The target, a bacterial cupin domain-containing protein: MRFVHHPAATVTGPLQPKGQRPGADSGDPQISSVAFDAPDDVRVGVWQCEPGGWPVRNRPDTETCYILSGRATITDAATGDRYEVVAGDVIVQPKGWSGRWDVTETVRKVYSIGVPAADG

The starting binder, a 120-residue nanobody: QVQLQESGGGLVQPGGSLRLSCTASESILRFENIGWYRQISGKERELVARIDRESGYNDYSDSVKGRFTITRDNTKNTVYLQMNSLKRGDTAVYYCNAKLEVGFKSTDIWGQGTQVTVSS

The two are predicted to dock like this:
């Protein structure tokens, strides 16, 4: 592994359009993103999504992210708890988690997703 | 270099079932999506089923919905295609595909293909 640095301009700058978030069930949440060069056991990047909503079912991985801008409601499926997420927040969506996102103002976030090593 | 190894193809009667496997040389959670395409003789390669890593949603072509099921085993870096109620029109070479994105660059990684033949 080697040190990786992505300057602020790459975080706040242009993103690649990816189309509607798969599984969207309200609105037309359009995603833009960029995946940064990173070690094989992590995915790091910037993600942006326009208003809309979708369920999250049984995440395959753990995502930690920092919210740069926007607003969303995240609902935990197991408890029914609702969380209003805004700029400055850190959230963790653990492996196995189910819930939903409802984006009300375009969200931009920096994410880090753990990727298990392949069994050798 | 990332490699994909398919298996499970063969000859089956109409109404029968097969399970295809695709094993990656690296963690499948590294890819933006992973799934199956097929090439029916004389036609262009077409999507069959795909798992989107970010959303976790499975995308199926209309012709296979309800009959085929895509799943993954992240600990074995393997994606499966369970094909039920097979029809003669499902005869094709089935290819595993994984999409790797870094920055604004998207790279498709293909397996060698495995033949599925539905015939009496």
């Amino acid at each position: 592994m080697r040190f990786v640095h992505h300057p602020a301009a790459t975080v706040t700058g242009p993103l690649q359009p990816k189309g509607q978030r798969p599984g969207a069930d309200s609105g037309d949440p359009q995603i833009s993103s960029v995946a940064f060069d990173a070690p094989d056991d992590v995915r790091v990047g910037v993600w942006q999504c326009e208003p809309g909503g979708w369920p999250v079912r049984n995440r395959p991985d753990t995502e930690t992210c920092y919210i740069l801008s926007g607003r969303a409601t995240i609902t935990d499926a197991a408890t029914g708890d609702r969380y209003e997420v805004v700029a400055g927040d850190v959230i963790v969506q653990p492996k196995g988690w189910s819930g939903r996102w409802d984006v009300t103002e375009t969200v931009r976030k920096v994410y880090s997703i753990g990727v298990p090593a392949a069994d050798g | 270099q990332v490699q994909l190894q398919e298996s499970g193809g063969g000859l089956v009667q109409p109404g029968g079932s097969l399970r295809l496997s695709c094993t990656a040389s690296e963690s499948i959670l590294r890819f933006e999506n992973i799934g199956w395409y097929r090439q029916i003789s004389g036609k262009e390669r077409e999507l069959v089923a795909r798992i989107d890593r970010e959303s976790g949603y499975n995308d199926y072509s209309d012709s296979v919905k309800g009959r085929f099921t895509i799943t993954r085993d992240n600990t074995k870096n393997t994606v499966y295609l369970q094909m039920n109620s097979l029809k003669r029109g499902d005869t094709a070479v089935y290819y595993c595909n994984a999409k790797l994105e870094v920055g604004f660059k998207s790279t498709d990684i293909w397996g060698q293909g495995t033949q599925v033949t539905v015939s009496s």

Numbering runs sequentially along each chain, not by an antibody scheme. The site mixes strands and loops, with exposed charges beside nonpolar patches. The binder's CDR1 lies against the target's Arg43, Pro60 and Pro116, CDR2 reaches Pro22 and Gly23, and CDR3 covers Pro14, Gln16, Lys18 and the stretch from Val34 to Asp37.

All structures and effects here are computed, and none has been confirmed by experiment. Each round substitutes binder residues in the template, the best design so far, and is judged against it.

## Round 1

For Tyr57→Leu + Phe104→Asp, the predicted outcome is a loss of affinity. In the template, Tyr57 rests on the target's Pro22 and Gly23, and Phe104 on its Pro14, Gln16 and Val34. The variant has no reliable pose, so its contacts are unknown. Aromatic rings pack well against proline, and aspartate would be a poor replacement on a largely nonpolar patch.

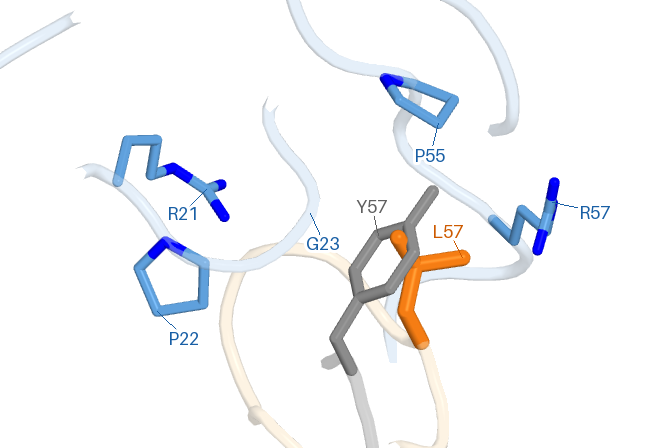
Tyr57→Leu beside the target's Arg21, Pro22 and Gly23, with the old side chain gray, the new one orange and target residues blue. Each close-up shows one of several predicted models, with close polar atoms joined by dashes; the description keeps to bonds found in a majority of the models.

## Round 2

With Glu101→Trp + Val102→Lys + Gly103→Met + Phe104→Tyr, the target is expected to be held more weakly. This rewrites the CDR3 segment that runs along the target's Ala35 and Asp37, and no convincing placement emerges. Tryptophan cannot reproduce Glu101's salt bridge to the target's Lys18, though that is only one possible cause.

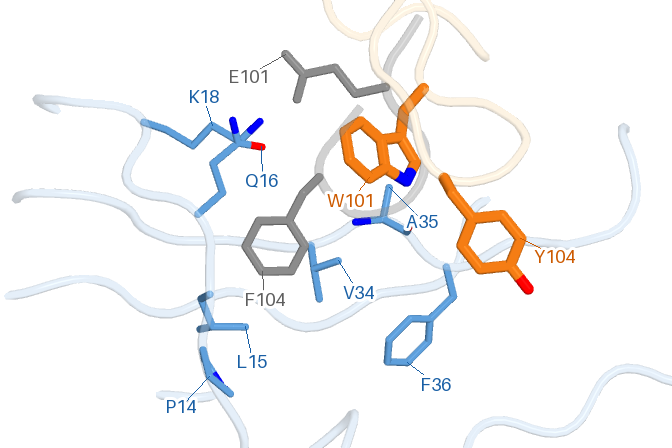
Phe104→Tyr and Glu101→Trp, laid onto the template's pose near the target's Pro14, Gln16, Lys18 and Val34.

## Round 3

Modelling Leu29→Ala + Tyr57→Asn suggests poorer binding. Leu29 packs against the target's Pro60 and Pro116, and Tyr57 against its Pro22. Both replacements offer less nonpolar surface to those rings, a plausible cost, although the pose is too uncertain to show it.

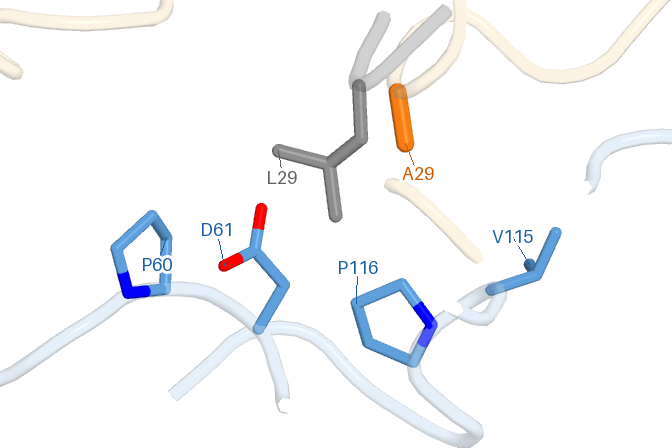
Leu29→Ala near the target's Pro60, Asp61, Val115 and Pro116.

## Round 4

After Leu29→Ser + Glu54→Arg, the binder is predicted to bind more loosely, and its position is unresolved. Serine again removes the leucine's bulk. Glu54 only grazes the target's Arg21, Trp47 and Arg59, but reversing its charge among arginines could add repulsion.

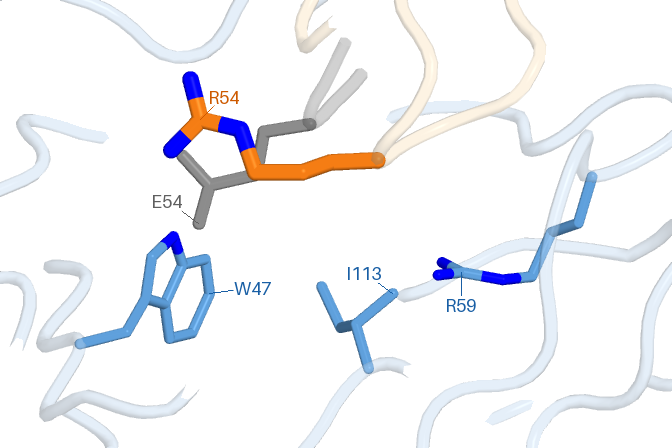
Glu54→Arg near the target's Trp47, Arg59 and Ile113.

## Round 5

The Glu26→Gln + Tyr57→Arg + Glu101→Met + Phe104→Leu variant is computed to bind less tightly than the template. Neutralizing Glu26 should ease repulsion from the target's Asp40, but the variant also gives up both aromatic rings and the charge that pairs with the target's Lys18. Without a dependable pose, these effects cannot be separated.

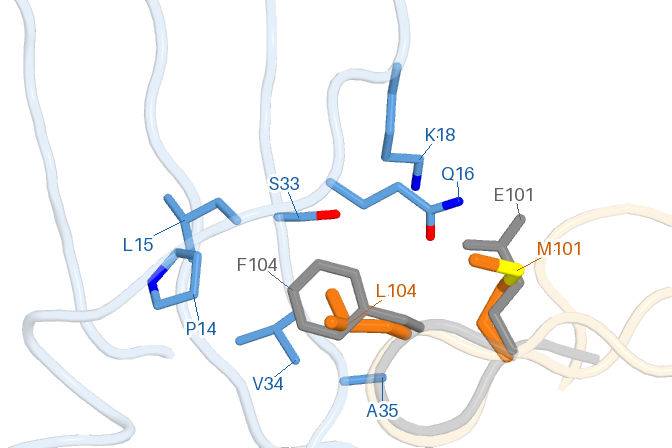
Phe104→Leu and Glu101→Met near the target's Pro14, Gln16, Lys18 and Val34.

## Round 6

Leu29→Asp + Gly103→Ser brings a predicted loss of affinity, with no settled binding geometry. Aspartate would put a charge where leucine meets the target's prolines, near its Asp61. Gly103 hydrogen-bonds to the target's Ala35 backbone to backbone, which serine could also do, so its part is unclear.

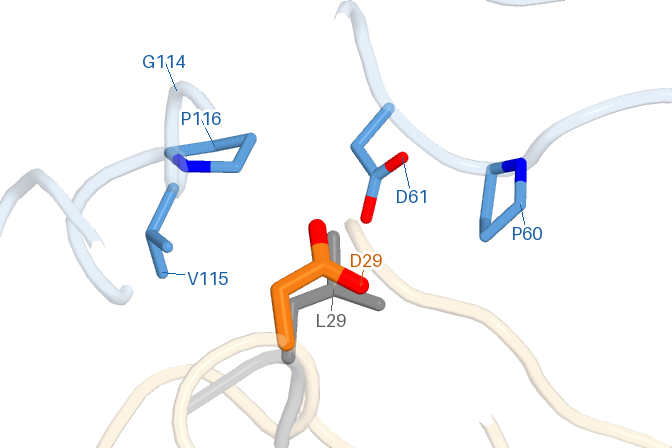
Leu29→Asp, laid onto the template's pose near the target's Pro60, Asp61 and Pro116.

## Round 7

Should Arg30→Tyr + Glu54→Asp + Ser55→Phe + Gly103→Ser be adopted, a weaker hold is expected. Arg30 and Gly103 make backbone hydrogen bonds to the target's Arg43 and Ala35 respectively, while Glu54 and Ser55 only skim the surface near its Arg21. The variant cannot be placed reliably, and the old contacts single out no cause.

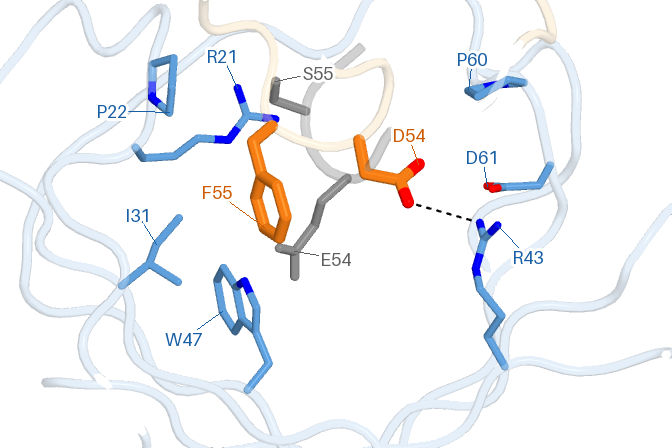
Glu54→Asp and Ser55→Phe near the target's Arg21, Pro22, Trp47 and Pro60.

## Round 8

The calculation for Ser27→Asp + Arg53→Asn points to poorer binding. Ser27 just brushes the target's Val115 and Pro116. Arg53 packs against the target's Arg43 despite their like charges, so asparagine might relieve repulsion while losing packing. No trustworthy pose results, and the contacts leave the loss unexplained.

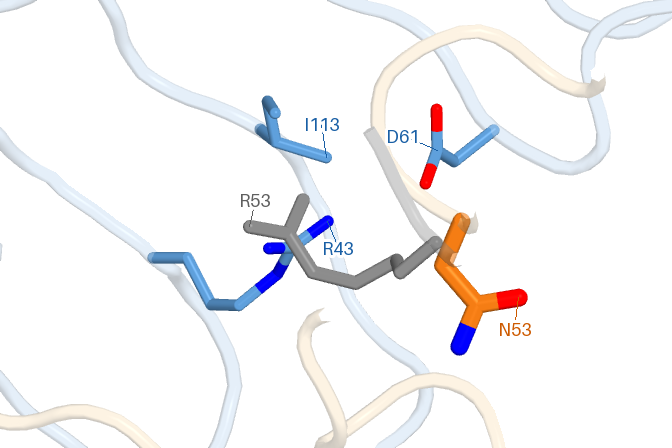
Arg53→Asn near the target's Arg43, Asp61 and Ile113.

## Round 9

After Ser55→Val + Gly103→Tyr, the binder is predicted to bind far more tightly. Tyr103 keeps the backbone bond to the target's Ala35, packs against its His6, Thr10 and Phe36, and hydrogen-bonds to His6. The ring appears to use a surface that glycine left empty. Val55, replacing a marginal serine, makes a backbone hydrogen bond to the target's Arg21 and packs on its Arg59 and Pro60.

The pose also shifts. Leu29 leaves the target's prolines for Gly114 and Val115, Arg30 meets the target's Asp40, and Asp52 draws away from its Pro22. Neither substitution can take sole credit, and both pass into the new template.

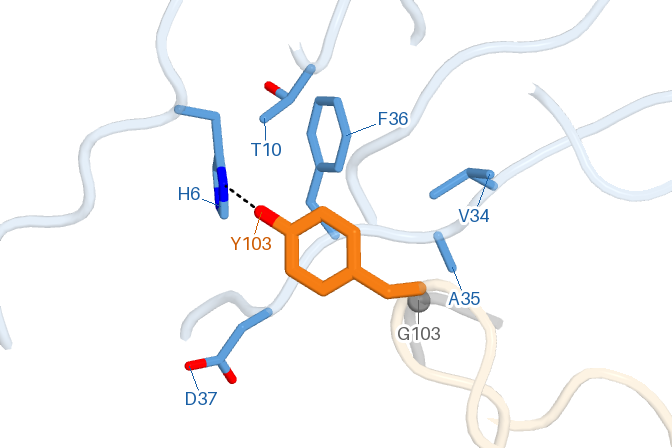
Gly103→Tyr among the target's His6, Thr10, Ala35 and Phe36.

## Round 10

The Phe31→Leu + Val55→Glu variant is modelled as binding far less tightly than the template. Phe31's backbone hydrogen bond to the target's Arg43 disappears, with Leu31 hardly reaching that residue. Glu55 packs on the target's Asn58 in place of valine's contacts. Glu32 also loses its salt bridge to the target's Lys18, and Glu54 its contacts with the target's Pro22 and Trp47. The phenyl ring may help shape CDR1, but the pair does not isolate that effect.

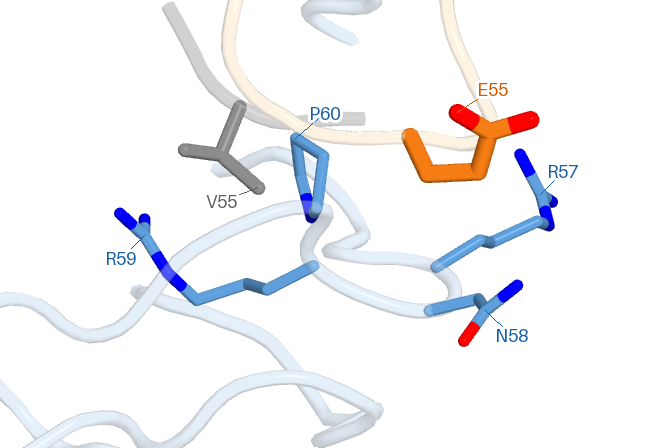
Val55→Glu near the target's Arg57, Asn58, Arg59 and Pro60, with the old binder laid onto the new pose.

## Round 11

For Ser27→Gly + Phe31→Ile + Asp52→Asn + Glu54→Gly, the prediction is a large loss of affinity, without a credible pose. Ser27 and Asp52 are peripheral in this template. Glu54, however, forms a salt bridge with the target's Arg21 and a hydrogen bond with its Trp47, both beyond glycine. Phe31 is also replaced again, and the new glycines may loosen the loops.

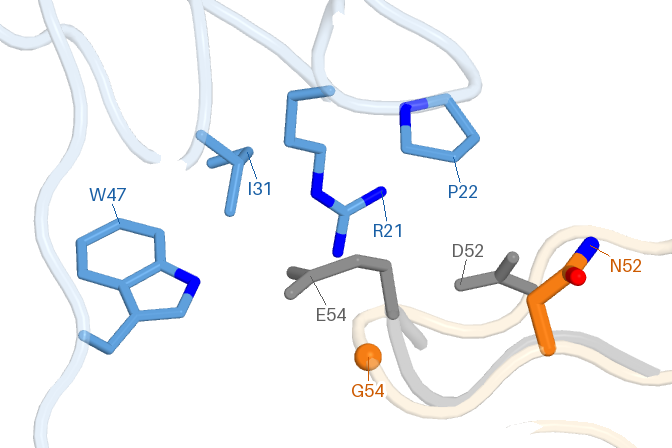
Glu54→Gly and Asp52→Asn, laid onto the template's pose near the target's Arg21, Pro22 and Trp47.

## Round 12

With Glu26→Met + Leu29→Gln + Phe31→Gly + Val55→Leu, the target is expected to be held far more weakly. Glutamine makes position 29 polar where leucine packs on the target's Asp61, Gly114 and Val115, and glycine removes the ring at 31. These CDR1 changes look more disruptive than leucine for valine, but the pose is too doubtful to tell.

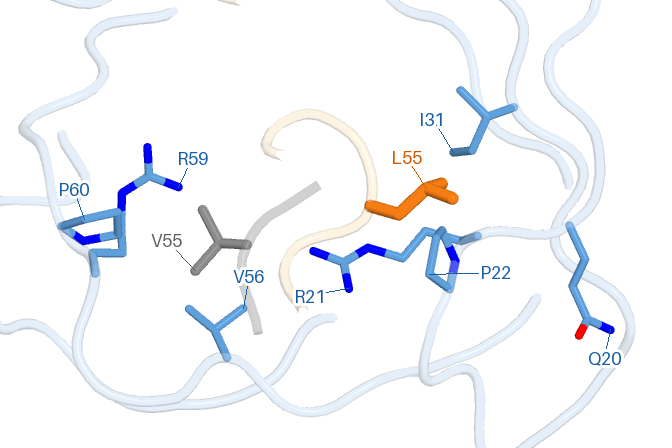
Val55→Leu, laid onto the template's pose near the target's Arg21, Arg59 and Pro60.

## Round 13

Modelling Arg53→Ile + Val55→Glu + Leu100→Arg + Ser106→Thr suggests better binding. Ile53 only grazes the target's Arg43 and Ile113, but removes a positive charge from beside Arg43. Glu55 keeps the backbone bond to the target's Arg21, adds a salt bridge to it, packs on Arg21 and Pro22, and hydrogen-bonds to Trp47. It thus takes over Glu54's role, while Glu54 now pairs with the target's Arg43. Positions 100 and 106 make no lasting target contact before or after.

In CDR1, Leu29 gains the target's Asp41 and Val42, Arg30 moves from its Asp40 to Ala38, and Glu26 no longer crowds Asp40. Val55→Glu also featured in round 10, so its value seems to depend on context, perhaps on keeping Phe31 or removing Arg53. All four substitutions enter the template.

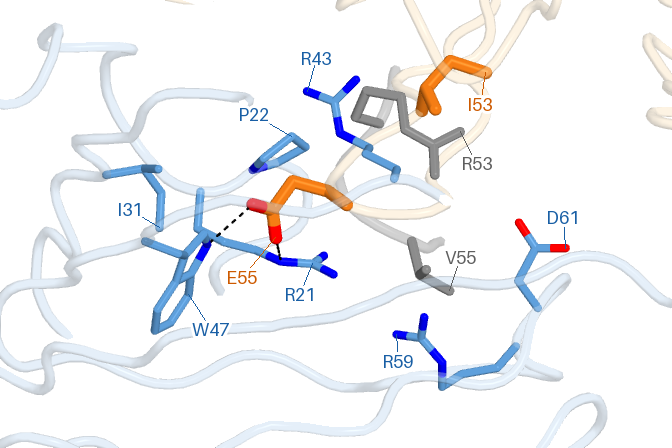
Val55→Glu and Arg53→Ile near the target's Arg21, Pro22, Arg43 and Trp47.

## Round 14

After Arg30→Lys + Glu101→Arg, looser binding is predicted. Lys30 preserves arginine's hydrogen bonds to the backbone of the target's Ala38, Pro39 and Val42, and packs on Asp40 instead of Ala38. Arg101 trades the salt bridge with the target's Lys18 for packing on Gln16. Glu32 loses Lys18 too, although Glu54 picks it up. The charge reversal looks the likelier cause.

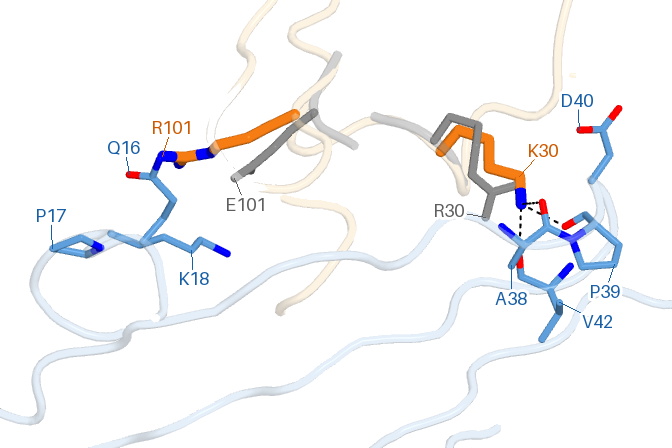
Arg30→Lys and Glu101→Arg with the target's Gln16, Lys18, Ala38, Pro39, Asp40 and Val42.

## Round 15

The Arg30→Glu + Tyr57→Val + Tyr103→Trp + Phe104→Ser variant is computed to bind far less tightly, and finds no clear placement. Glutamate cannot donate Arg30's hydrogen bonds to the target's backbone carbonyls. Valine and serine strip rings from the target's Pro22 and Pro14 patches, and tryptophan lacks tyrosine's hydroxyl near the target's His6. Any of these could contribute.

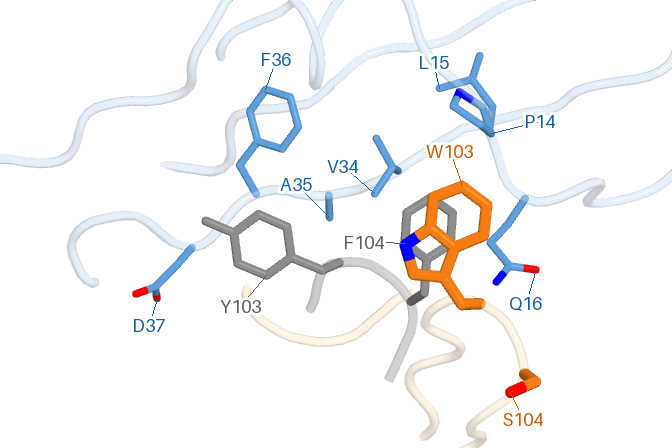
Tyr103→Trp and Phe104→Ser, laid onto the template's pose near the target's Pro14, Val34, Ala35 and Phe36.

## Round 16

Leu29→Pro + Asp52→Glu + Glu54→Phe + Tyr57→Trp gives a large predicted loss of affinity. Pro29 retains only the target's Val115, losing Asp41, Val42 and the backbone bond to Arg43, consistent with proline's missing amide hydrogen. Ser27 also lets go of the target's Asp40.

Phe54 packs on the target's Trp47, Tyr111 and Ile113, but forfeits glutamate's hydrogen bonds to Ser33 and Tyr111 and its salt bridge to Arg43, which Glu32 takes up. Trp57 keeps tyrosine's contacts and position 52 stays peripheral, so positions 29 and 54 are the stronger suspects.

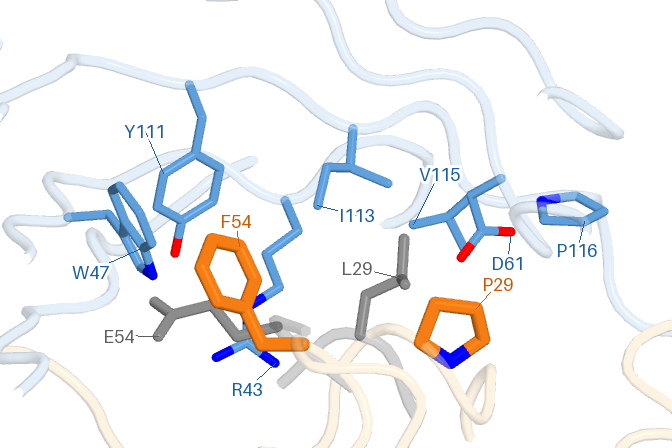
Glu54→Phe and Leu29→Pro near the target's Arg43, Trp47, Tyr111, Ile113 and Val115.

## What the target wants

The best design is the round 13 template: QVQLQESGGGLVQPGGSLRLSCTASESILRFENIGWYRQISGKERELVARIDIEEGYNDYSDSVKGRFTITRDNTKNTVYLQMNSLKRGDTAVYYCNAKREVYFKTTDIWGQGTQVTVSS

It differs from the start by Arg53→Ile + Ser55→Glu + Leu100→Arg + Gly103→Tyr + Ser106→Thr. Its predicted binding is far better, though the modelled interface is only moderately certain.

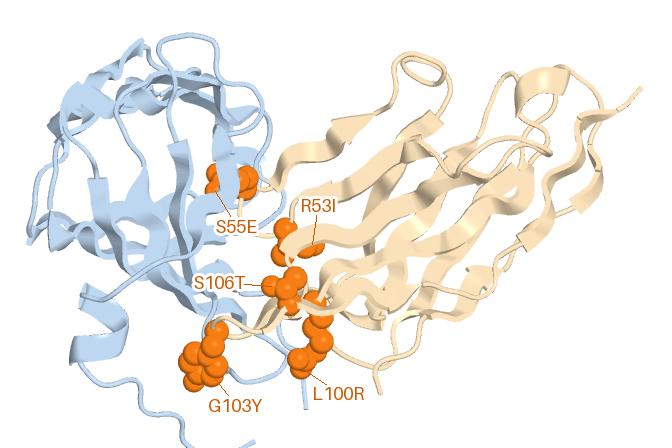
The final complex, with the target pale blue, the binder pale orange and side chains that differ from the start as orange spheres.

No substitution was tested alone, so these preferences are inferences. The predictions favor acidic binder residues facing the target's basic ones: Glu32 and Glu101 at Lys18, Glu54 at Arg43, and Glu55 at Arg21 when its surroundings allow. They favor aromatic rings around these, with Tyr57 on the target's Pro22 and Gly23, Tyr103 against its His6 and Phe36, and Phe104 over its Pro14 to Gln16 and Val34.

In CDR1, they favor keeping Leu29 and Phe31, whose backbones bond to the target's Arg43, a positive hydrogen-bond donor at 30, and Ser27 beside the target's Asp40. The framework helps through Arg72, which pairs with the target's Asp61.

The predictions argue against small, polar or proline residues at binder position 29, against replacing Phe31, and against giving up the rings at 57 and 104 or the carboxylates at 54 and 101. They also suggest keeping positive side chains away from the target's Lys18 and Arg43.